# Reading a nanobody interface on the rat DNMT3L ADD domain

An aspartate ends a run of three acidic residues on a loop of the target, and side chains from each of the nanobody's binding loops (CDR1, CDR2 and CDR3) gather around it. The target is the ADD domain of rat DNA (cytosine-5)-methyltransferase 3-like, or DNMT3L. Nothing here is measured in a lab: structures are predicted, and each effect is judged by how the model rates the interface.

Target sequence: EVNVNQRNIEDICLCCGSLQVYAQHPLFEGGICAPCKDKFLETLFLYDEDGHQSYCTICCSGHTLFICESPDCTRCYCFECVDILVGPGTSERINAMACWVCFLCLPFSRSGLLQRRKKWRHQLKAFHDREGA

Starting nanobody: QWQLVESGGGLVQAGGSLRLSCTASGFTFSMRTMGWYRQTAGNEREWVAWINSGGGTGYADSVKGRFTISRDNAKNTVYLQMNSLKPEDTAVYYCAAGSRIIRPGNRFGYWGQGTPVTVSS

The predicted pose of the binder on its target:
């Protein structure tokens, strides 16, 4: 683990914590290492029998997931990412809420260490076109 | 205590139509993804369709173009309109509802009892 006060979050892989950052993560401020970039691209369009993504939006893990409850969103997030990047106890808070919408759907861009990129939809498309083609 | 109750199953000739209904109680229906599955004896349940809270839909290739999933949030009901039925569509049909938390391999947390559909040739 790296103390954020001593390192810029853009120099740390948001997916796994590696300091061997390859590129900017397209959705949130932070880096993405080469192995995680490959996994991100492999899982980007994998959807399950409920129409939601099969893997965590941040780290691409297939563990237990929270589903975003916004009508237009298909994204899922694992417990570990929310507890590490938003803060301890976040998964318990999400589980207790009457309705939860995810960090790309909230009206505000920051949740703990997560800072949504401006125009993230365009950044994701550009990332996919550049890295996946 | 919440429940999913299917209805509308029965016997129908090949080429015919049936409309299945599934009424939910005890949870907030409008926020949940709903799905239909079917099962023949000795086989695992097969996914048929999903409908999300925003009205988006998805279908298995074997039913695409013939089946339509829809929902009526005022009645807490999801429907499966089955047209151009084939003997291969014979199965017990199950309604399913999603939860906020999903586990690998378990995308739906709640299931109905099933309604049998028989398509005769």
């Amino acid at each position: 683990e790296v103390n954020v006060n001593q390192r810029n979050i853009e120099d740390i892989c948001l997916c796994c914590g590696s300091l061997q950052v390859y590129a900017q993560h397209p959705l949130f401020e932070g880096g993405i290492c080469a192995p995680c970039k490959d996994k991100f691209l492999e899982t980007l369009f994998l959807y399950d029998e409920d129409g939601h993504q099969s893997y965590c939006t941040i780290c691409c893990s297939g563990h237990t997931l929270f589903i975003c409850e916004s009508p237009d969103c298909t994204r899922c997030y694992c417990f570990e990412c929310v507890d590490i990047l938003v803060g301890p106890g976040t998964s318990e808070r999400i589980n207790a809420m009457a309705c939860w919408v995810c960090f790309l759907c909230l009206p505000f861009s920051r949740s703990g260490l997560l800072q949504r990129r401006k125009k993230w939809r365009h950044q994701l498309k550009a990332f996919h076109d550049r890295e996946g083609a | 205590q919440w429940q999913l109750v299917e209805s509308g199953g029965g016997l129908v000739q090949a080429g015919g139509s049936l409309r299945l209904s599934c009424t939910a109680s005890g949870f907030t229906f409008s926020m949940r993804t709903m799905g239909w599955y079917r099962q023949t004896a000795g086989n695992e349940r097969e996914w048929v369709a999903w409908i999300n809270s925003g009205g988006g839909t998805g279908y298995a290739d074997s039913v695409k173009g013939r089946f339509t999933i829809s929902r009526d949030n005022a009645k807490n009901t999801v429907y499966l309109q089955m047209n151009s039925l084939k003997p291969e569509d014979t199965a017990v049909y199950y309604c399913a509802a999603g939860s906020r938390i999903i586990r690998p391999g378990n995308r739906f947390g709640y299931w109905g009892q099933g309604t049998p559909v028989t398509v005769s040739s």

Numbering runs sequentially along each chain, without an antibody scheme. The site combines the target's acidic loop, Asp48 to Asp50, with a hydrophobic strand, Leu65 to Ile67, and nearby Glu69. Each mutant is built on the best design so far and compared with it.

## M31I

What happens when isoleucine replaces methionine in CDR1? The mutant ranks higher, and M31I is carried forward. Met31 lies against the target's Glu69 and Cys99. Ile31 keeps the Cys99 contact, and the binder's Arg100 gains one with target Trp100. A shorter, stiffer hydrophobic side chain may fit this edge of the site more neatly.

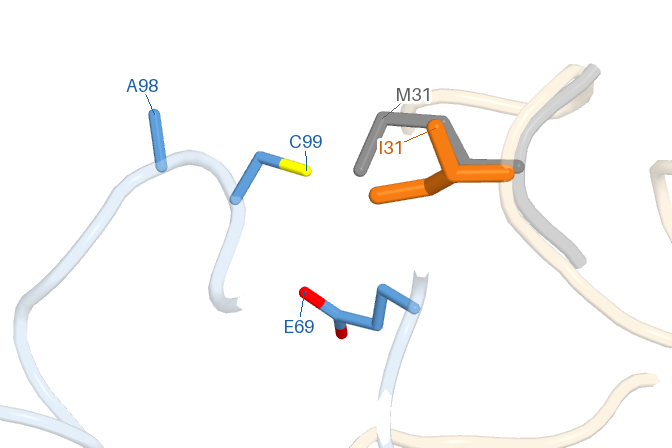
M31I near target Glu69, Ala98 and Cys99, with the old side chain gray, the new one orange and the target's residues blue. In every panel, a dashed line is a polar contact in that particular model; the text goes by what most predictions agree on, which may be fewer bonds.

## T28I + G56R + R103T

How does one substitution in each CDR fare? Computed binding goes up slightly, and all three are kept. Thr28 in CDR1 and Gly56 in CDR2 have no steady partners, whereas Ile28 grazes target Ala98 and Arg56 brushes the target's Pro71 to Thr74. In CDR3, Thr103 rests on target Thr64, which Arg103 hardly reaches. Closer packing there, or a positive charge near target Asp72, could help, but this mutant cannot separate them.

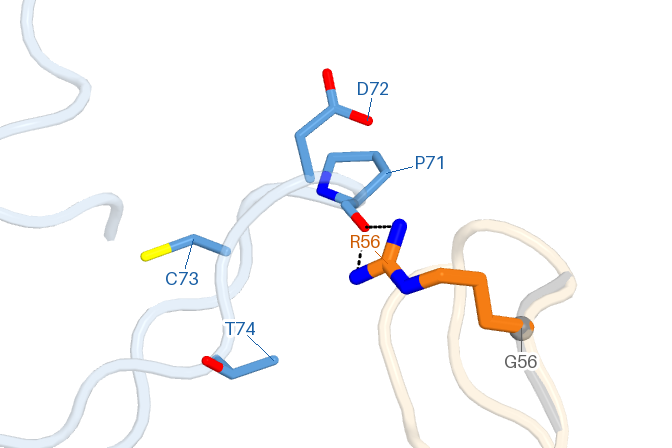
G56R beside target Pro71, Asp72, Cys73 and Thr74.

## I31E

What about glutamate at position 31 in CDR1? I31E is predicted to be deleterious, so isoleucine stays. In the best design so far, Ile31 touches both Glu69 and Cys99 of the target. Glu31 instead puts a negative charge beside Glu69, and the binder's Arg32 loses its salt bridge to that residue. Binder Arg100 also lets go of target Phe66 and the Ala98 backbone. Repulsion between the glutamates is the likely cause.

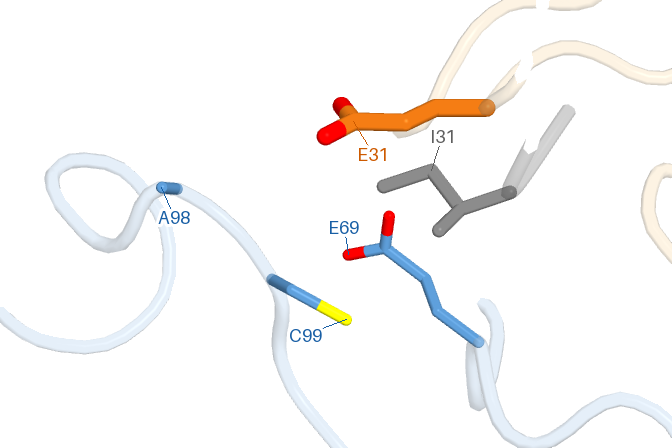
I31E with target Glu69, Ala98 and Cys99.

## T103E + P104D + F108Y

What do two acids and a tyrosine do in CDR3? They make a poorer predicted binder, and none is kept. Glu103 only skims target Thr64. Asp104 trades proline's packing against target His63 for a hydrogen bond between backbones. Tyr108 retains the ring's contacts with target Glu49 and Asp50 and adds a hydrogen bond to the Glu49 backbone.

Meanwhile, the binder's Trp47 loses its own bond to that backbone, and its Arg100 parts from target Phe66 and Ala98. Extra negative charge may suit this acidic site poorly, though no single substitution can be blamed.

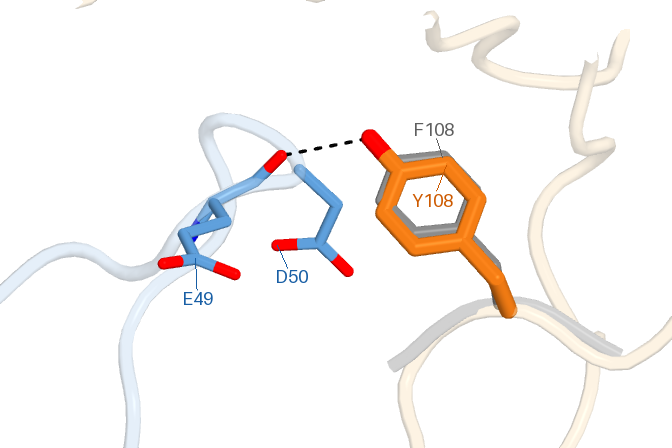
F108Y next to target Glu49 and Asp50.

## T33R + R100W + F108N

How does the design respond to arginine in CDR1, with tryptophan and asparagine in CDR3? It ranks far lower and is set aside. The model cannot place this mutant reliably, so only the old contacts can be read.

Thr33 sits against target Asp50, and Phe108 against Glu49 and Asp50. Arg100 forms a salt bridge with target Glu69, pairs backbones with Ile67, and hydrogen-bonds to the backbone of Ile94, Asn95, Met97 and Ala98. Tryptophan has neither arginine's charge nor its fan of hydrogen-bond donors. That makes R100W a plausible culprit, although the other substitutions may matter too.

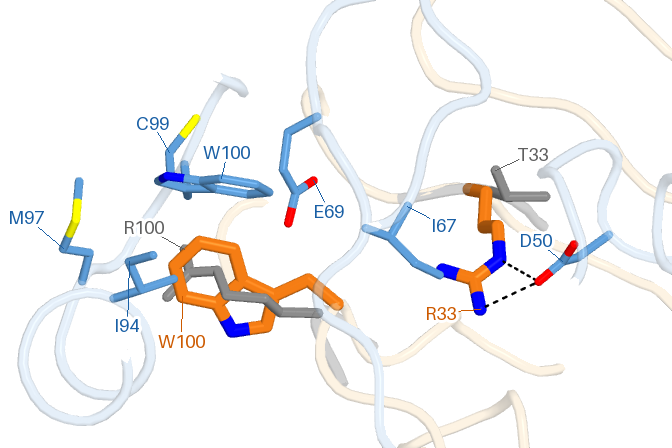
R100W and T33R with the target's Asp50, Ile67, Glu69, Ile94, Met97, Cys99 and Trp100.

## I28T

Does returning CDR1 position 28 to threonine matter? The substitution is predicted to be neutral, and Ile28 remains. Its light touch on target Ala98 disappears with Thr28, at no apparent cost. The slight gain from T28I + G56R + R103T therefore probably owes little to this position.

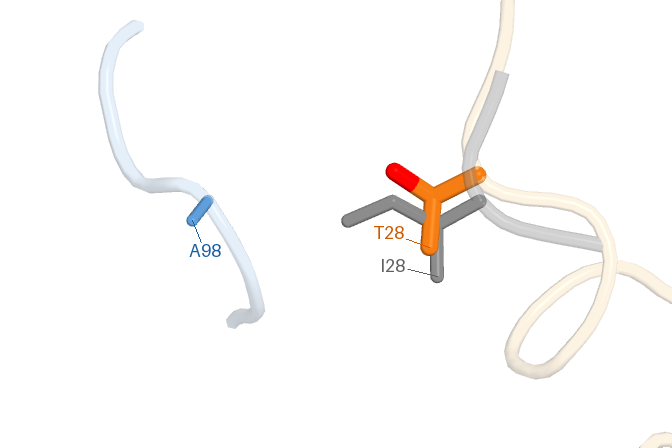
I28T near target Ala98.

## R107S

What follows when serine replaces Arg107 in CDR3? Computed binding goes down sharply, so the arginine stays. Arg107 forms salt bridges with target Asp48 and Asp50 and hydrogen-bonds to the backbone of His52 and Gln53. Ser107 still hydrogen-bonds to both aspartates, but it is short and uncharged.

The binder's Ile31, Arg32 and Trp47 also lose contacts, and new ones at its Gly54, Ile102 and Pro104 do not compensate. The acidic loop appears to need a long, positive partner.

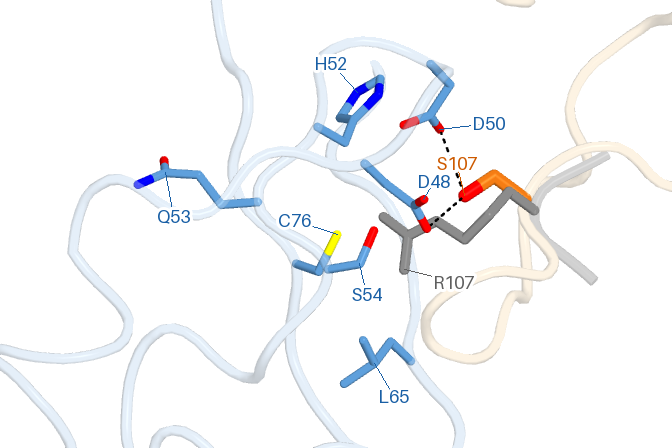
R107S among target Asp48, Asp50, His52, Gln53, Ser54, Leu65 and Cys76.

## I102L

How does leucine compare with its isomer at CDR3 position 102? The mutant scores below the best design so far and is dropped. Both residues pair backbones with target Leu65 and touch Ile67, but leucine loses the packing against Leu65. Further away, the binder's Ile31, Arg32 and Trp50 lose contacts with target Cys99, Glu69 and Glu49, respectively. Isoleucine branches closer to the backbone, which may seat the loop better along the strand.

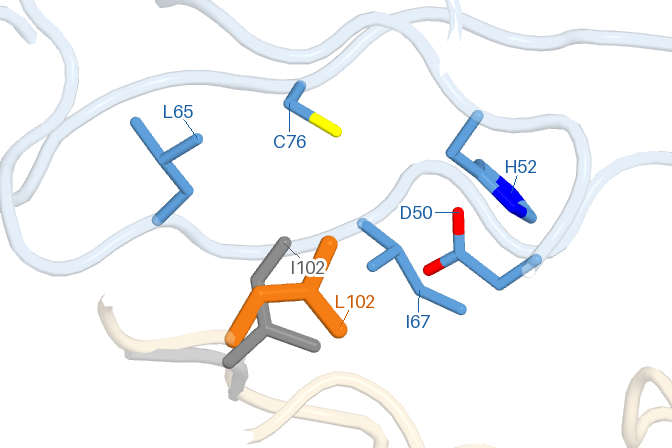
I102L with target Asp50, His52, Leu65, Ile67 and Cys76.

## T103E

What does this CDR3 glutamate do alone? Computed binding is essentially unchanged, and Thr103 is retained. Glu103 lies against target Thr64 as threonine does, adding a hydrogen bond that brings no evident benefit. The decline with T103E + P104D + F108Y thus probably comes from the other substitutions, or from the combination.

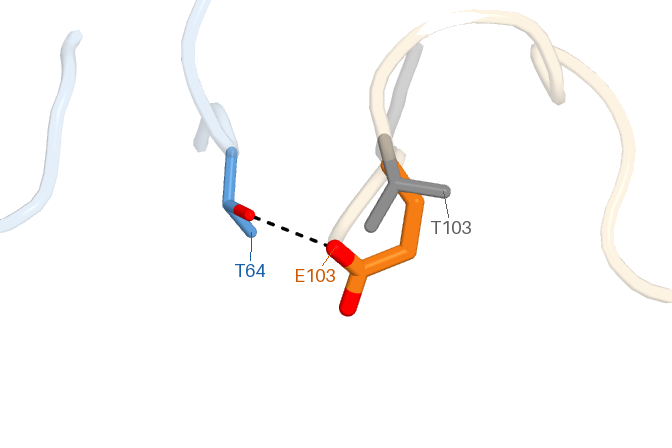
T103E beside target Thr64.

## W50S

What if serine takes the place of tryptophan in CDR2? The mutant ranks lower, so Trp50 stays. Its broad ring covers target Glu49, Asp50 and Gly51, whereas Ser50 offers just a hydrogen bond to the Glu49 backbone. The binder's Phe108 also slips off Glu49, although its Arg56 and Pro104 pick up target Gly51 and Gly62. These additions seem unable to replace the lost aromatic surface.

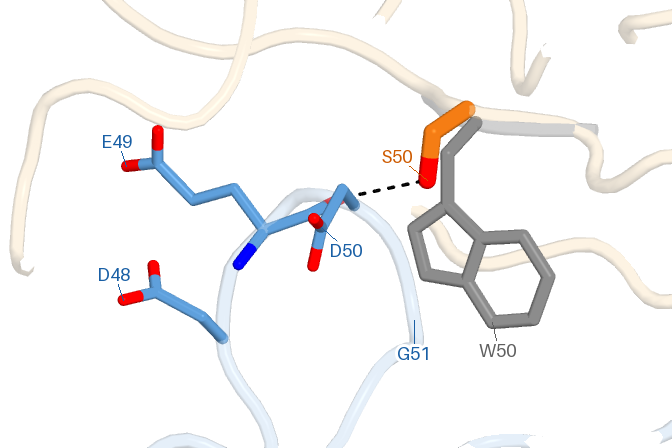
W50S with target Asp48, Glu49, Asp50 and Gly51.

## P104S

And serine in place of the CDR3 proline? P104S is predicted to be deleterious and is not kept. Pro104 leans on target His63, while Ser104 makes a backbone-to-backbone hydrogen bond with it, the same exchange seen with Asp104. Proline's packing, or its stiffening of the loop, may be worth more than that bond.

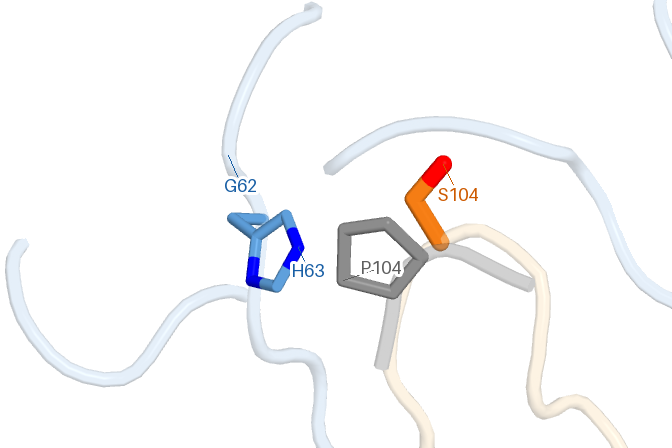
P104S near target Gly62 and His63.

## T33H + N52F + G54F

How do three new aromatic rings across CDR1 and CDR2 fare? The result is a far poorer predicted binder, and all three are discarded. His33 keeps threonine's contact with target Asp50 and adds His52. The binder's Asn52 and Gly54 only graze target Pro71. Phe54 now rests on it, and Phe52 meets target Gly51, His52, Asp72 and Thr74.

However, the binder's Trp50 and Phe108 both lose target Glu49, and its Ile31 loses Cys99. The combined bulk may push the nanobody off its established contacts, though each ring's share is unknown.

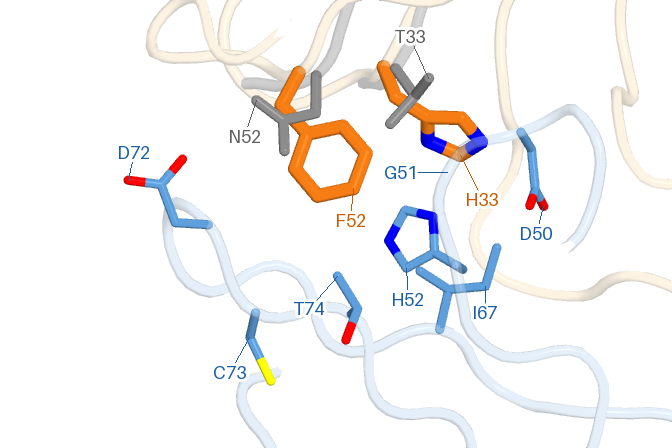
N52F and T33H with target Asp50, Gly51, His52, Ile67, Asp72, Cys73 and Thr74.

## G98I

What happens when a CDR3 glycine becomes isoleucine? Computed binding goes up, and G98I is carried forward. Gly98 has no lasting contact, but Ile98 nestles against target Asp50, His52 and Ile67, apparently filling space between the acidic loop and the strand. The binder's Thr33 also gains packing and a hydrogen bond with His52.

There are costs. Framework Tyr37 loses its hydrogen bond to target Glu49, and the binder's Arg107 and Phe108 lose packing against Asp50 and Glu49, respectively. Arg107 keeps its salt bridges, however.

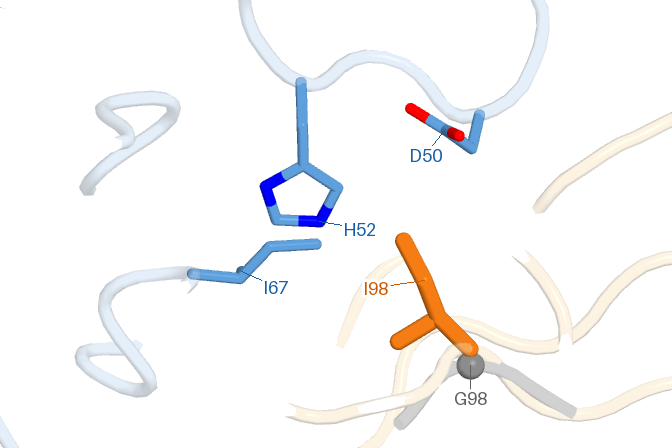
G98I with target Asp50, His52 and Ile67.

## R32H + S53Y + I102L

What if I102L is joined by histidine in CDR1 and tyrosine in CDR2? This mutant scores far below the best design so far and is set aside. Its placement is too uncertain to reveal new contacts. Mostly uncharged, histidine is unlikely to preserve Arg32's salt bridge to target Glu69. Tyrosine may crowd the target's Glu69 to Pro71, which Ser53 just skims. I102L ranks lower alone in an earlier design, but its part here cannot be separated.

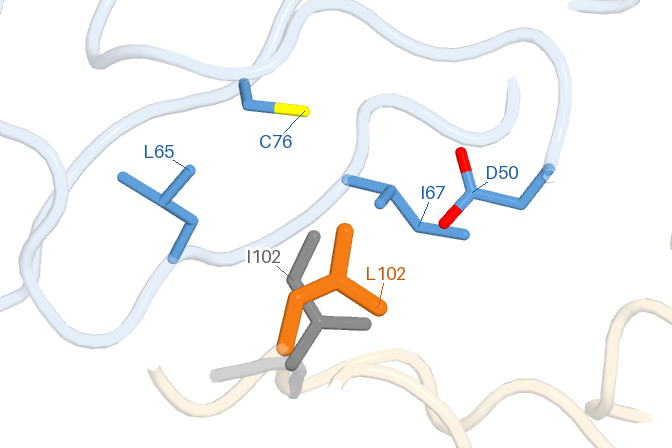
I102L with target Asp50, Leu65, Ile67 and Cys76.

## I101V

Does trimming a carbon from Ile101 in CDR3 change anything? The mutant ranks about level, and isoleucine is retained. Val101 touches the same target rings, Phe66 and Phe79, while the binder's Arg100 loses a hydrogen bond to the backbone of target Asn95. Either branched hydrophobic residue seems adequate for this aromatic patch.

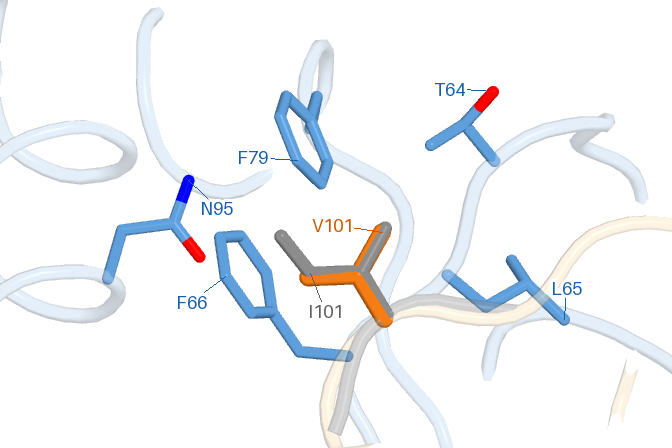
I101V with target Thr64, Leu65, Phe66, Phe79 and Asn95.

## What this target wants from a binder

The best design overall is the G98I mutant, which carries T28I + M31I + G56R + G98I + R103T. It ranks far higher than the start, and its interface is predicted with confidence.

Final nanobody: QWQLVESGGGLVQAGGSLRLSCTASGFIFSIRTMGWYRQTAGNEREWVAWINSGGRTGYADSVKGRFTISRDNAKNTVYLQMNSLKPEDTAVYYCAAISRIITPGNRFGYWGQGTPVTVSS

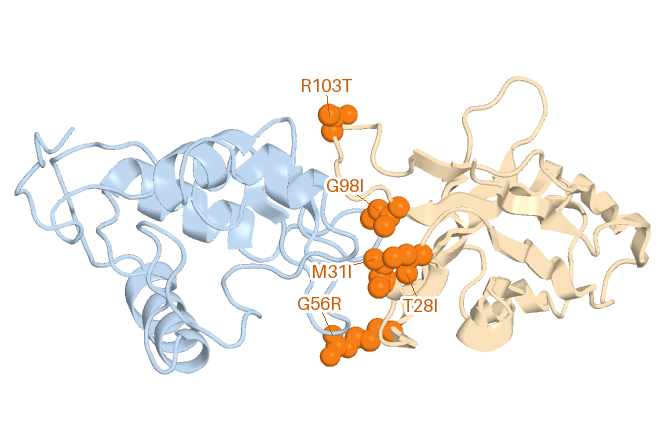
The whole final complex, with the target pale blue, the binder pale orange and the side chains that differ from the start as orange spheres.

The predictions favor positive charge facing the target's acids. The clearest case is the binder's Arg107, against target Asp48 and Asp50. Its Arg100 and Arg32 both pair with target Glu69 and look important, though they are changed only alongside other residues. Its Arg56 reaches target Asp72 in the final model, with a separate value that is untested.

They also favor well-fitted packing from the binder: isoleucine at 31, 98 and 102, tryptophan at 50 and proline at 104. Position 101 accepts isoleucine or valine, while 28 and 103 tolerate the single substitutions tried.

In these models, it is best to avoid an acid at binder position 31, several bulky rings together at 33, 52 and 54, and trading a salt bridge or a well-seated ring for a serine's hydrogen bond.